# Antibody side-chain replacements against an Aquificaceae nucleotidyltransferase domain

The target was a polymerase beta nucleotidyltransferase domain-containing protein from Aquificaceae.

Target sequence: MDIPEHILKKILDVLKEEGNIEKVIVFGSRVKGTSKAGSDIDIALVGENINLRQILRIGSKIEDLDLPYKVDLISYKDIKDKNLKEEIDKFGVEIELKN

Starting antibody Fv, numbered sequentially along each chain: VH: QVQLQQSGPGLVKPSGTLSLTCAVSGASMKYSEYWSWVRQSPGRGLEWIGGIMLYGSPYYSPSLKSRVTMSVDQPKNQFSLHLTSVTAADTAVYYCARAKNYKWYWGQGTLVTVSS VL: DIQLTQSPSSLSVSVGDRVTITCRASQAIGETFAWYQQKPGKAPKLLLYAIDNLASGVPSRFSGSGSGTDFTLTISSLQPEDFATYYCQHYDDYSFFGGGTKVEIK

The two are predicted to dock like this:
């Protein structure tokens, strides 16, 4: 996974603050080995009742971290694009947030 | 910086279809962003028409749901509005909008007049 | 379905006046609440997001407050460029706008 460990930790710490997110799936170019320096960090959120308001709130918290990376969030349960879901299921890297 | 540029005809005949496109420039459309159409008329003020995230199904205003379709053309970095069976009540300035985090960013607006 | 009721529908005020505009929701709503300024022929301009956060370039004379069903926009000392129409917005999967408040020169 082509993401610096300290960057990933900062992102995960924000996501852990949300009580309804059980795990995340990192996907896209940074897990497929096709990433460039400017590539987004793509993360699918897995949990119950993830809605637009929560995604916008998390996005704002991550923006406040002022990272040199753009982070793009989706709700895994709400995916309707079959090609995207297959990519995530095939290549995605799961990270458990709950212990 | 992301910019929204609207296009489409400004005149539509009654019972016809209103079709508008919003081209996104300066960055690719992101999954975590919400893409909307809003219209404004003197009698109705600002009225949200619908919204979509790239990966999901669109949400439509209940009052317009039977006549509205939104779509995304991700390769062209565009999203579109189609409103069928238009009447004079659909005359309005139509805006596309991008919601990123808590902030909404608006296109320039397109006056669409429904007239014979 | 949420209705947002703005009060007043119009104000006649002078430069230097304190202006207060309210927005009431038909049911309790969350923090995805914004205020906009609009001048004729222009798209709405974001003033405040997430209830009380100033958008970039917005002067500090603008402030927001509220929770639940009651929200307020305040202009502490009205300036000539502040004569405009103001709208509240709440959104999540759906979006709703208030009817607007026109702030006019007295």

All structures and binding outcomes here are predictions from a modeled interface, not measurements.

## The CDR loops along the target's helix and its flank

The first step was heavy Y102Q, in CDR-H3, where the tyrosine lay against target R57 and S60. Recognition of the target was predicted to improve. The glutamine touched target L56 and R57, and heavy K103 gained a salt bridge to target E63. Light D92 settled against target R53 while light E31 let go of it. The benefit may have come from these neighbors rearranging. This became the parent sequence.

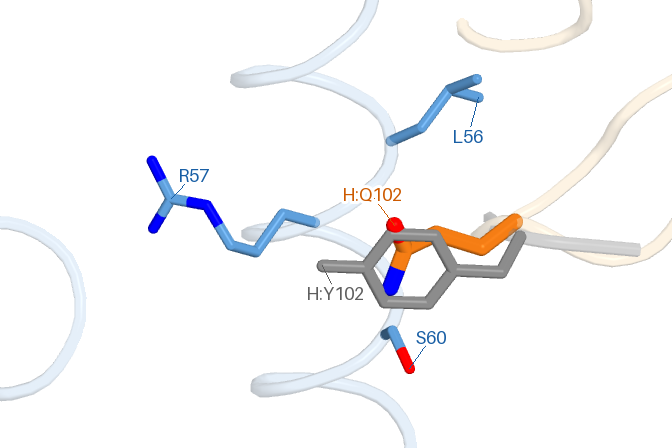
Heavy Y102Q near target L56, R57 and S60, with the old side chain gray, the new one orange and target residues blue. Only one of the repeated predictions is pictured each time, with dashes for its possible hydrogen bonds; some don't hold up in repeat predictions, and the text doesn't count them.

Next came heavy Y55H + light E31L + light D92Y. Heavy Y55, in CDR-H2, had contacted target I74, S75, D78, I79 and K80, while light E31 and D92 formed salt bridges with target R57 and R53, respectively. With these introduced, predicted binding weakened. The histidine kept a backbone hydrogen bond to target K80 and shifted toward D81 and L84. The leucine found no stable partner, and the tyrosine rested on target R53. Losing the acids opposite the arginines was a plausible cause.

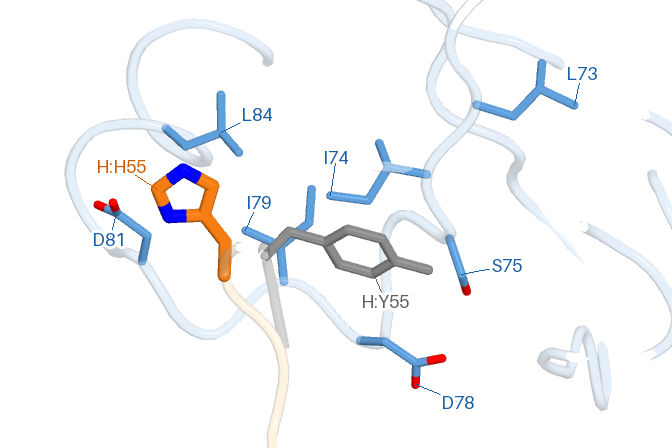
Heavy Y55H with target I74, S75, D78, I79, D81 and L84.

Heavy M53P + heavy Y55L + light T32E + light D93L again involved Y55 and its patch around target I74. Heavy M53 had touched target L52 and I55, light T32 had touched R53, and light D93 had hydrogen-bonded to the L52 backbone. The model placed this variant far below the parent sequence. The pose shifted, the proline kept only target L52, and heavy L55 merely grazed target I74 and L84. Light E32 had no lasting contact, though light L93 met target L52. Poorer CDR-H2 packing may have contributed.

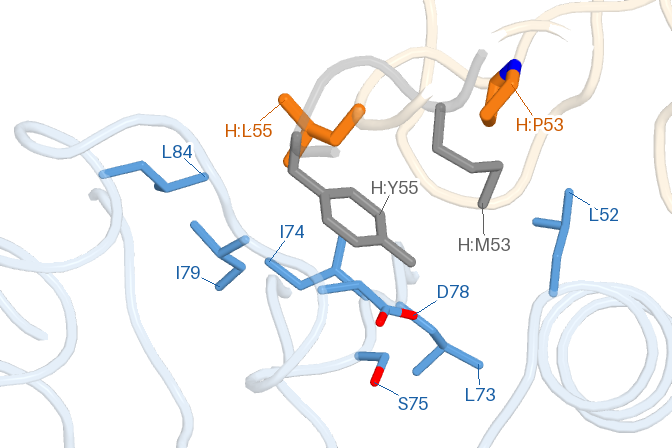
Heavy Y55L + heavy M53P with target L52, I74, S75, D78, I79 and L84.

Light Y91W replaced a CDR-L3 tyrosine that only brushed target R53 and L56. Swapping it in left a weaker predicted binder. The tryptophan did press against target L56, but heavy K103 lost its salt bridge to target E63, and light D93 lost its hydrogen bond to target L52. The bulkier ring may have gained local packing by displacing polar contacts elsewhere.

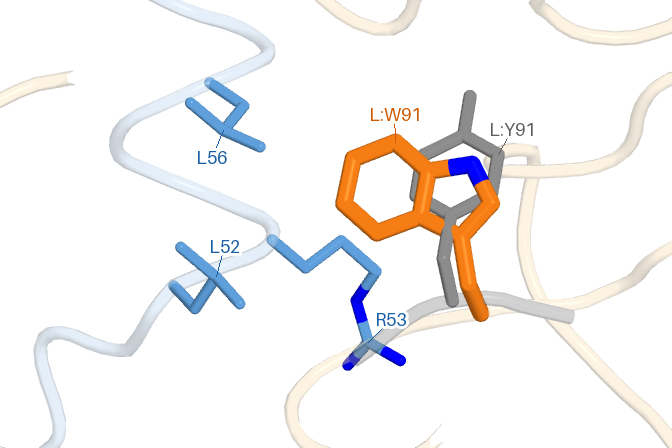
Light Y91W with target L52, R53 and L56.

In heavy Y34K + light E31S, the CDR-H1 tyrosine had covered target L52 and the CDR-L1 glutamate had paired with target R57. This variant showed much poorer predicted binding. It could not be placed reliably on the target, so no new contacts could be read. Putting a charge beside a leucine and removing an arginine's partner were both possible liabilities.

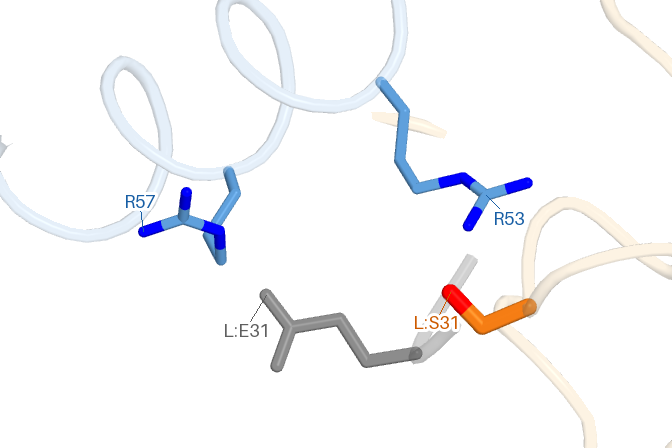
The site of light E31S with target R53 and R57.

## CDR-L3 and CDR-H3 around target R53 and E63

Light D92Q changed an aspartate that lay against target R53 and formed a salt bridge with it. Binding was expected to be weaker than the parent sequence's. The glutamine still touched target R53, but a neutral amide cannot form a salt bridge. With no other contact changing, the negative charge was probably what mattered.

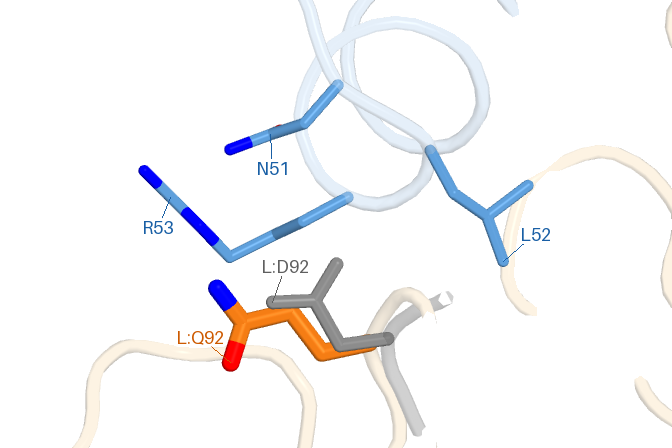
Light D92Q with target N51, L52 and R53.

Heavy N101Y replaced an asparagine lying against target G59, S60 and E63. Predicted recognition continued roughly unaltered, and the parent sequence was kept. The tyrosine touched target L56, G59, E63 and L73 and hydrogen-bonded to the V71 and L73 backbones, while heavy K100 gained a salt bridge to target E63. However, heavy Y31 lost packing with target D72 and I74, and heavy Y34 with target L52. The gains and losses apparently canceled.

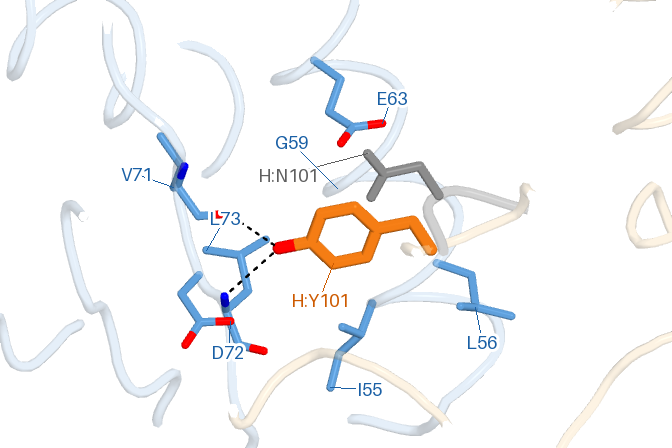
Heavy N101Y with target L56, G59, E63, V71 and L73.

The next step was heavy K103R + light G30Y + light D93P. The lysine had paired with target E63, the glycine had no stable contact, and the aspartate had bonded to the target L52 backbone. With these in place, predicted binding improved. Heavy R103 and Q102 hydrogen-bonded to target S60, light Y30 and E31 lay against target R53, and the proline skimmed target L52. An aromatic ring suits arginine's flat face, so light Y30 may have helped, although its effect was not isolated. All three were carried forward.

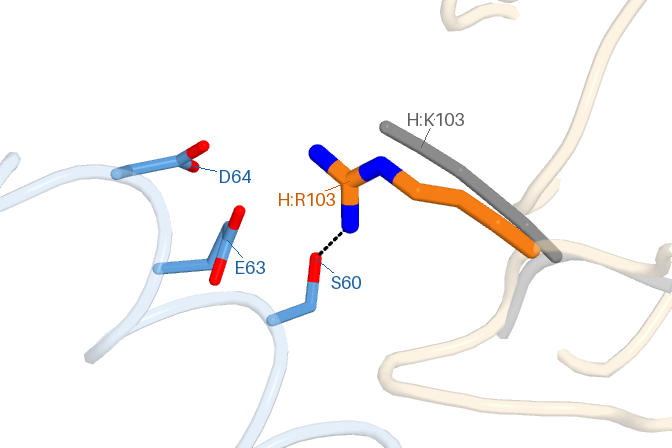
Heavy K103R with target S60, E63 and D64.

Light D92Y, now alone, replaced the aspartate still paired with target R53. The prediction put it far below the parent sequence. The tyrosine spread across target L52, R53 and L56, but the salt bridge was gone, and heavy Q102 lost its contact with target R57 and its hydrogen bond to S60. As with glutamine, touching the arginine seemed no substitute for complementing its charge.

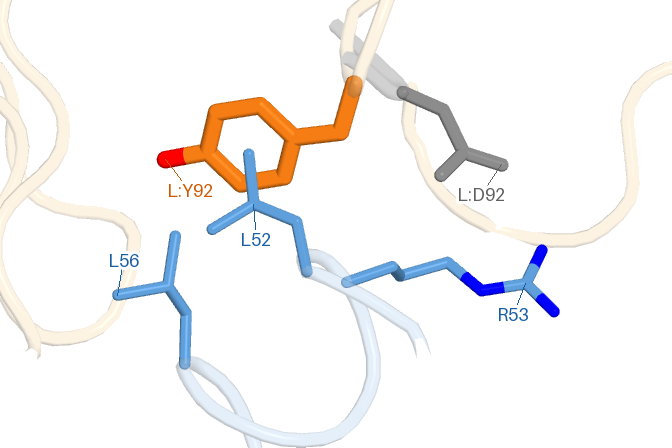
Light D92Y with target L52, R53 and L56.

## The heavy-chain loops from target D40 to L84

Heavy G56R + heavy K100Q + heavy Q102Y + heavy R103K included two returns to starting residues. The glycine had grazed target D78 and K80, and K100 had no steady partner. Heavy Q102 had touched target L56, R57 and S60, and both it and R103 had hydrogen-bonded to S60. The swap gave a stronger predicted binder, the new parent sequence.

Heavy R56 formed a salt bridge with target D78, and heavy K103 regained target E63. Heavy Y102 covered the same residues as the glutamine, heavy Q100 brushed target E63, and heavy Y55 left target I74 and S75. The new charge pairs may have helped, and the best choice at heavy 102 may depend on its neighbors.

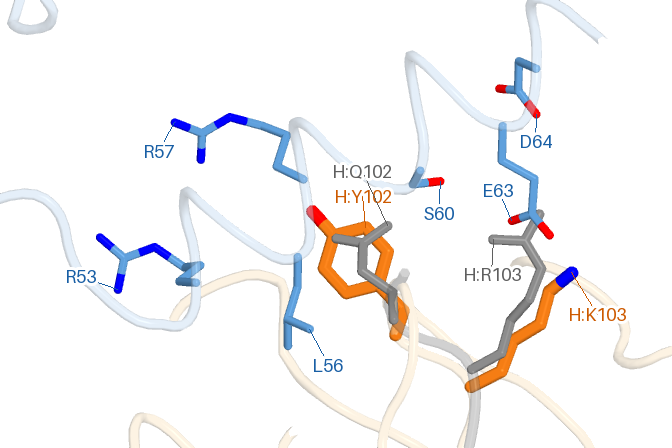
Heavy Q102Y + heavy R103K with target L56, R57, S60 and E63.

Then came heavy Y55F + heavy N101Y + light Y30E. Heavy Y55 had touched target K80, D81 and L84, heavy N101 had hydrogen-bonded to target G59 and E63, and light Y30 had rested on target R53. The variant showed far poorer modeled binding. The phenylalanine and glutamate kept the old partners, while heavy Y101 touched target L56, G59 and E63 without hydrogen bonds. Heavy Y34, M53 and K103 lost target L52, I55 and E63, respectively. Since N101Y had been neutral earlier, either the changed background or its companions probably mattered.

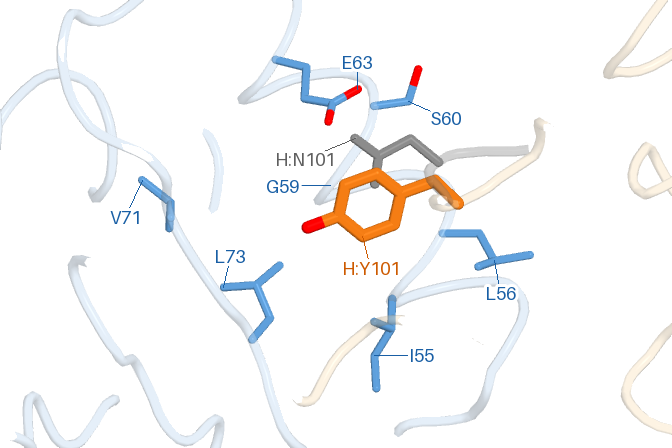
Heavy N101Y with target L56, G59, S60 and E63.

Heavy K30R + heavy R56L changed a CDR-H1 lysine that paired with target D40 and touched D72, and an arginine paired with target D78. Binding was expected to be stronger than the parent sequence's. Heavy R30 kept its predecessor's contacts and added target K70. The leucine gave up the salt bridge but nestled against target I74, D78 and I79, suggesting that this partly hydrophobic patch did not need a charged partner. Both were carried forward.

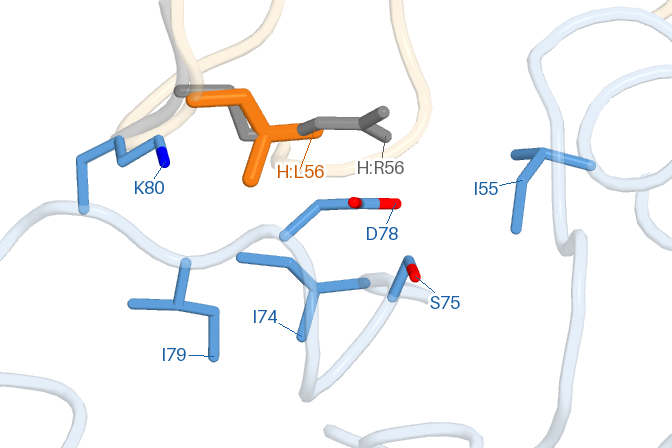
Heavy R56L with target I74, D78 and I79.

## Where both chains meet the charged patches

In heavy A99Q + heavy N101L + light E31Q + light Y91M, the alanine had brushed target L56 and the asparagine had bonded to G59 and E63. The glutamate had touched target R53 and paired with R57, and the tyrosine had lain on target L56. Predicted recognition deteriorated sharply. Heavy L101 moved to target R53 and L56, light M91 moved to target L52, and both glutamines made only glancing contact. Heavy R30 lost its salt bridge, and heavy Y102 left target L56 and R57. Removing polar anchors may have let the interface slip.

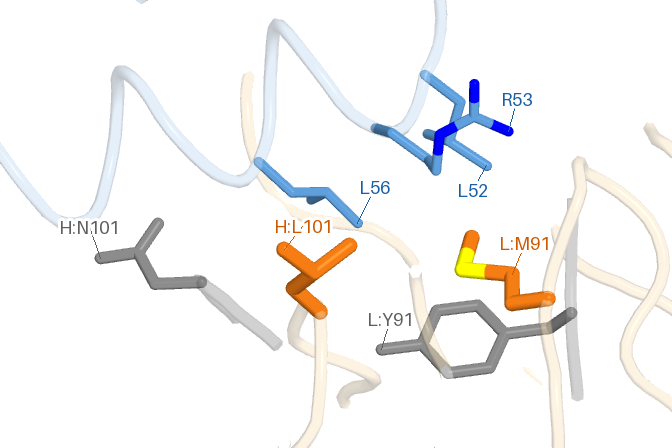
Heavy N101L + light Y91M with target L52, R53 and L56, the old binder laid onto the new pose.

Another step was heavy Y31R + heavy Y55D + light Y91E + light D92R. Heavy Y31 had touched target F27, D72 and I74, and heavy Y55 had touched K80, D81 and L84. Light Y91 had met target L56, and light D92 had paired with R53. Once these were introduced, predicted binding weakened greatly, and no trustworthy pose emerged. Charges replacing aromatic rings at hydrophobic contacts, and an arginine facing target R53, were all likely handicaps.

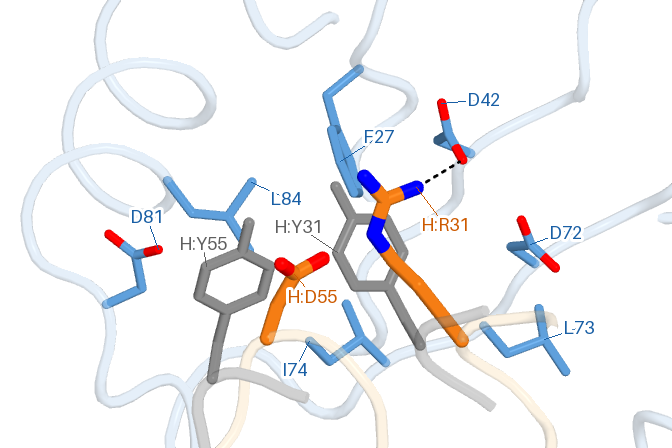
The sites of heavy Y31R + heavy Y55D with target F27, D72, I74, D81 and L84.

Heavy R30N + light E31D altered the residues forming salt bridges with target D40 and R57, respectively. The model ranked it far below the parent sequence. The asparagine kept only target D72, and the aspartate just skimmed target R53. Both bridges vanished even though light 31 stayed acidic, suggesting that reach mattered as well as charge.

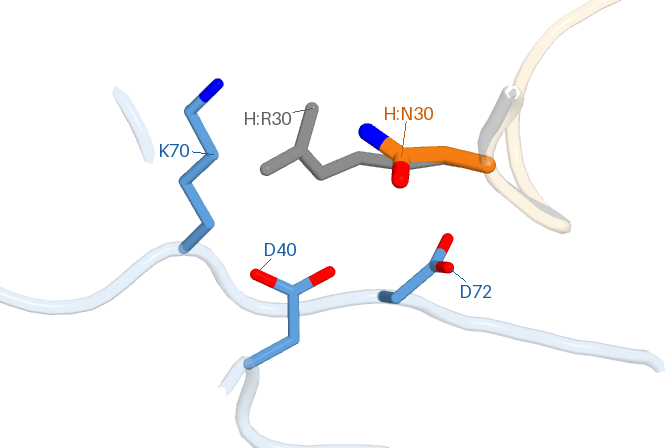
Heavy R30N with target D40, K70 and D72.

Heavy R30N + heavy Y102D + heavy K103A + light Y30A replaced the charged partners of target D40 and E63, the heavy tyrosine over target L56, R57 and S60, and the light tyrosine on target R53. These swaps left a much weaker predicted binder. The asparagine touched target K70 and D72 without a salt bridge, heavy D102 and light A30 made only faint contact, and heavy A103 had no stable partner. Heavy N101 also lost its hydrogen bonds. The smaller side chains probably gave up too much packing and charge pairing.

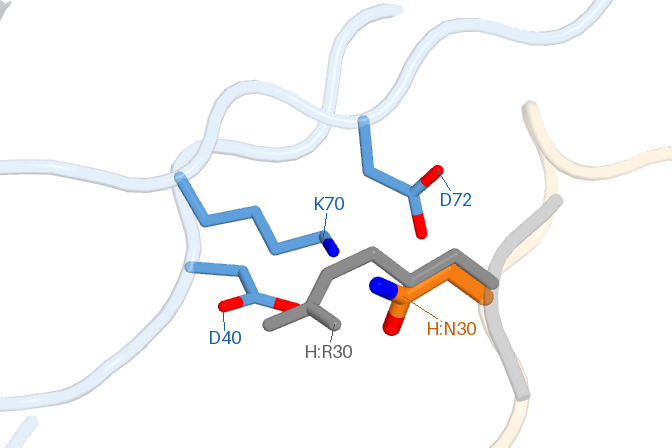
Heavy R30N with target D40, K70 and D72.

## What this target wants from a binder

The best design came from the heavy K30R + heavy R56L step. It was predicted to bind far better than the start, with a confidently modeled interface. Its net replacements were heavy K30R + heavy G56L + heavy K100Q + light G30Y + light D93P.

Its sequence was: VH: QVQLQQSGPGLVKPSGTLSLTCAVSGASMRYSEYWSWVRQSPGRGLEWIGGIMLYLSPYYSPSLKSRVTMSVDQPKNQFSLHLTSVTAADTAVYYCARAQNYKWYWGQGTLVTVSS VL: DIQLTQSPSSLSVSVGDRVTITCRASQAIYETFAWYQQKPGKAPKLLLYAIDNLASGVPSRFSGSGSGTDFTLTISSLQPEDFATYYCQHYDPYSFFGGGTKVEIK

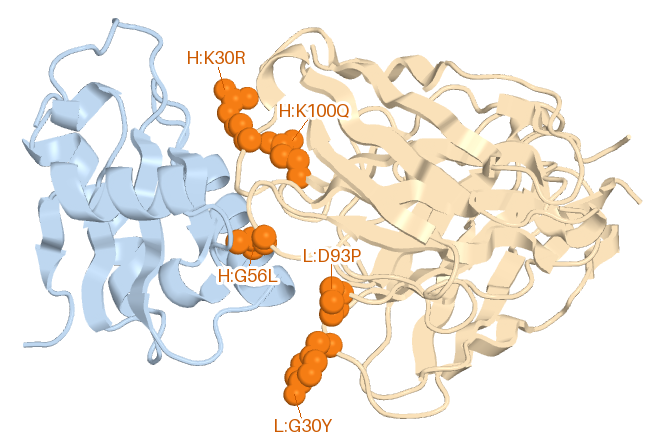
The whole final complex, with the target pale blue, the binder pale orange and side chains that differ from the start as orange spheres.

The predictions favored acids opposite the target's helical arginines. Aspartate at light 92, facing target R53, had the clearest support from single replacements. Glutamate at light 31, facing target R57, was supported only by combined steps, as were long basic residues at heavy 30 and 103, near target D40 and E63.

For packing, the favored design used tyrosines at heavy 31 (target F27 and I74), heavy 34 (L52), heavy 55 (D81 and L84), light 30 (R53) and light 91 (L56). Heavy M53 covered target L52, and heavy L56 covered target I74 and I79. Heavy S32, never varied, hydrogen-bonded to the target strand at D72 and L73, and heavy N101 bonded to target G59 and E63. Heavy 102 accepted either tyrosine or glutamine.

The predictions argued against neutralizing light 92, shortening the charged anchors, putting charges in place of the packing tyrosines, and adding bulk, such as tryptophan at light 91, that came at the cost of polar contacts elsewhere.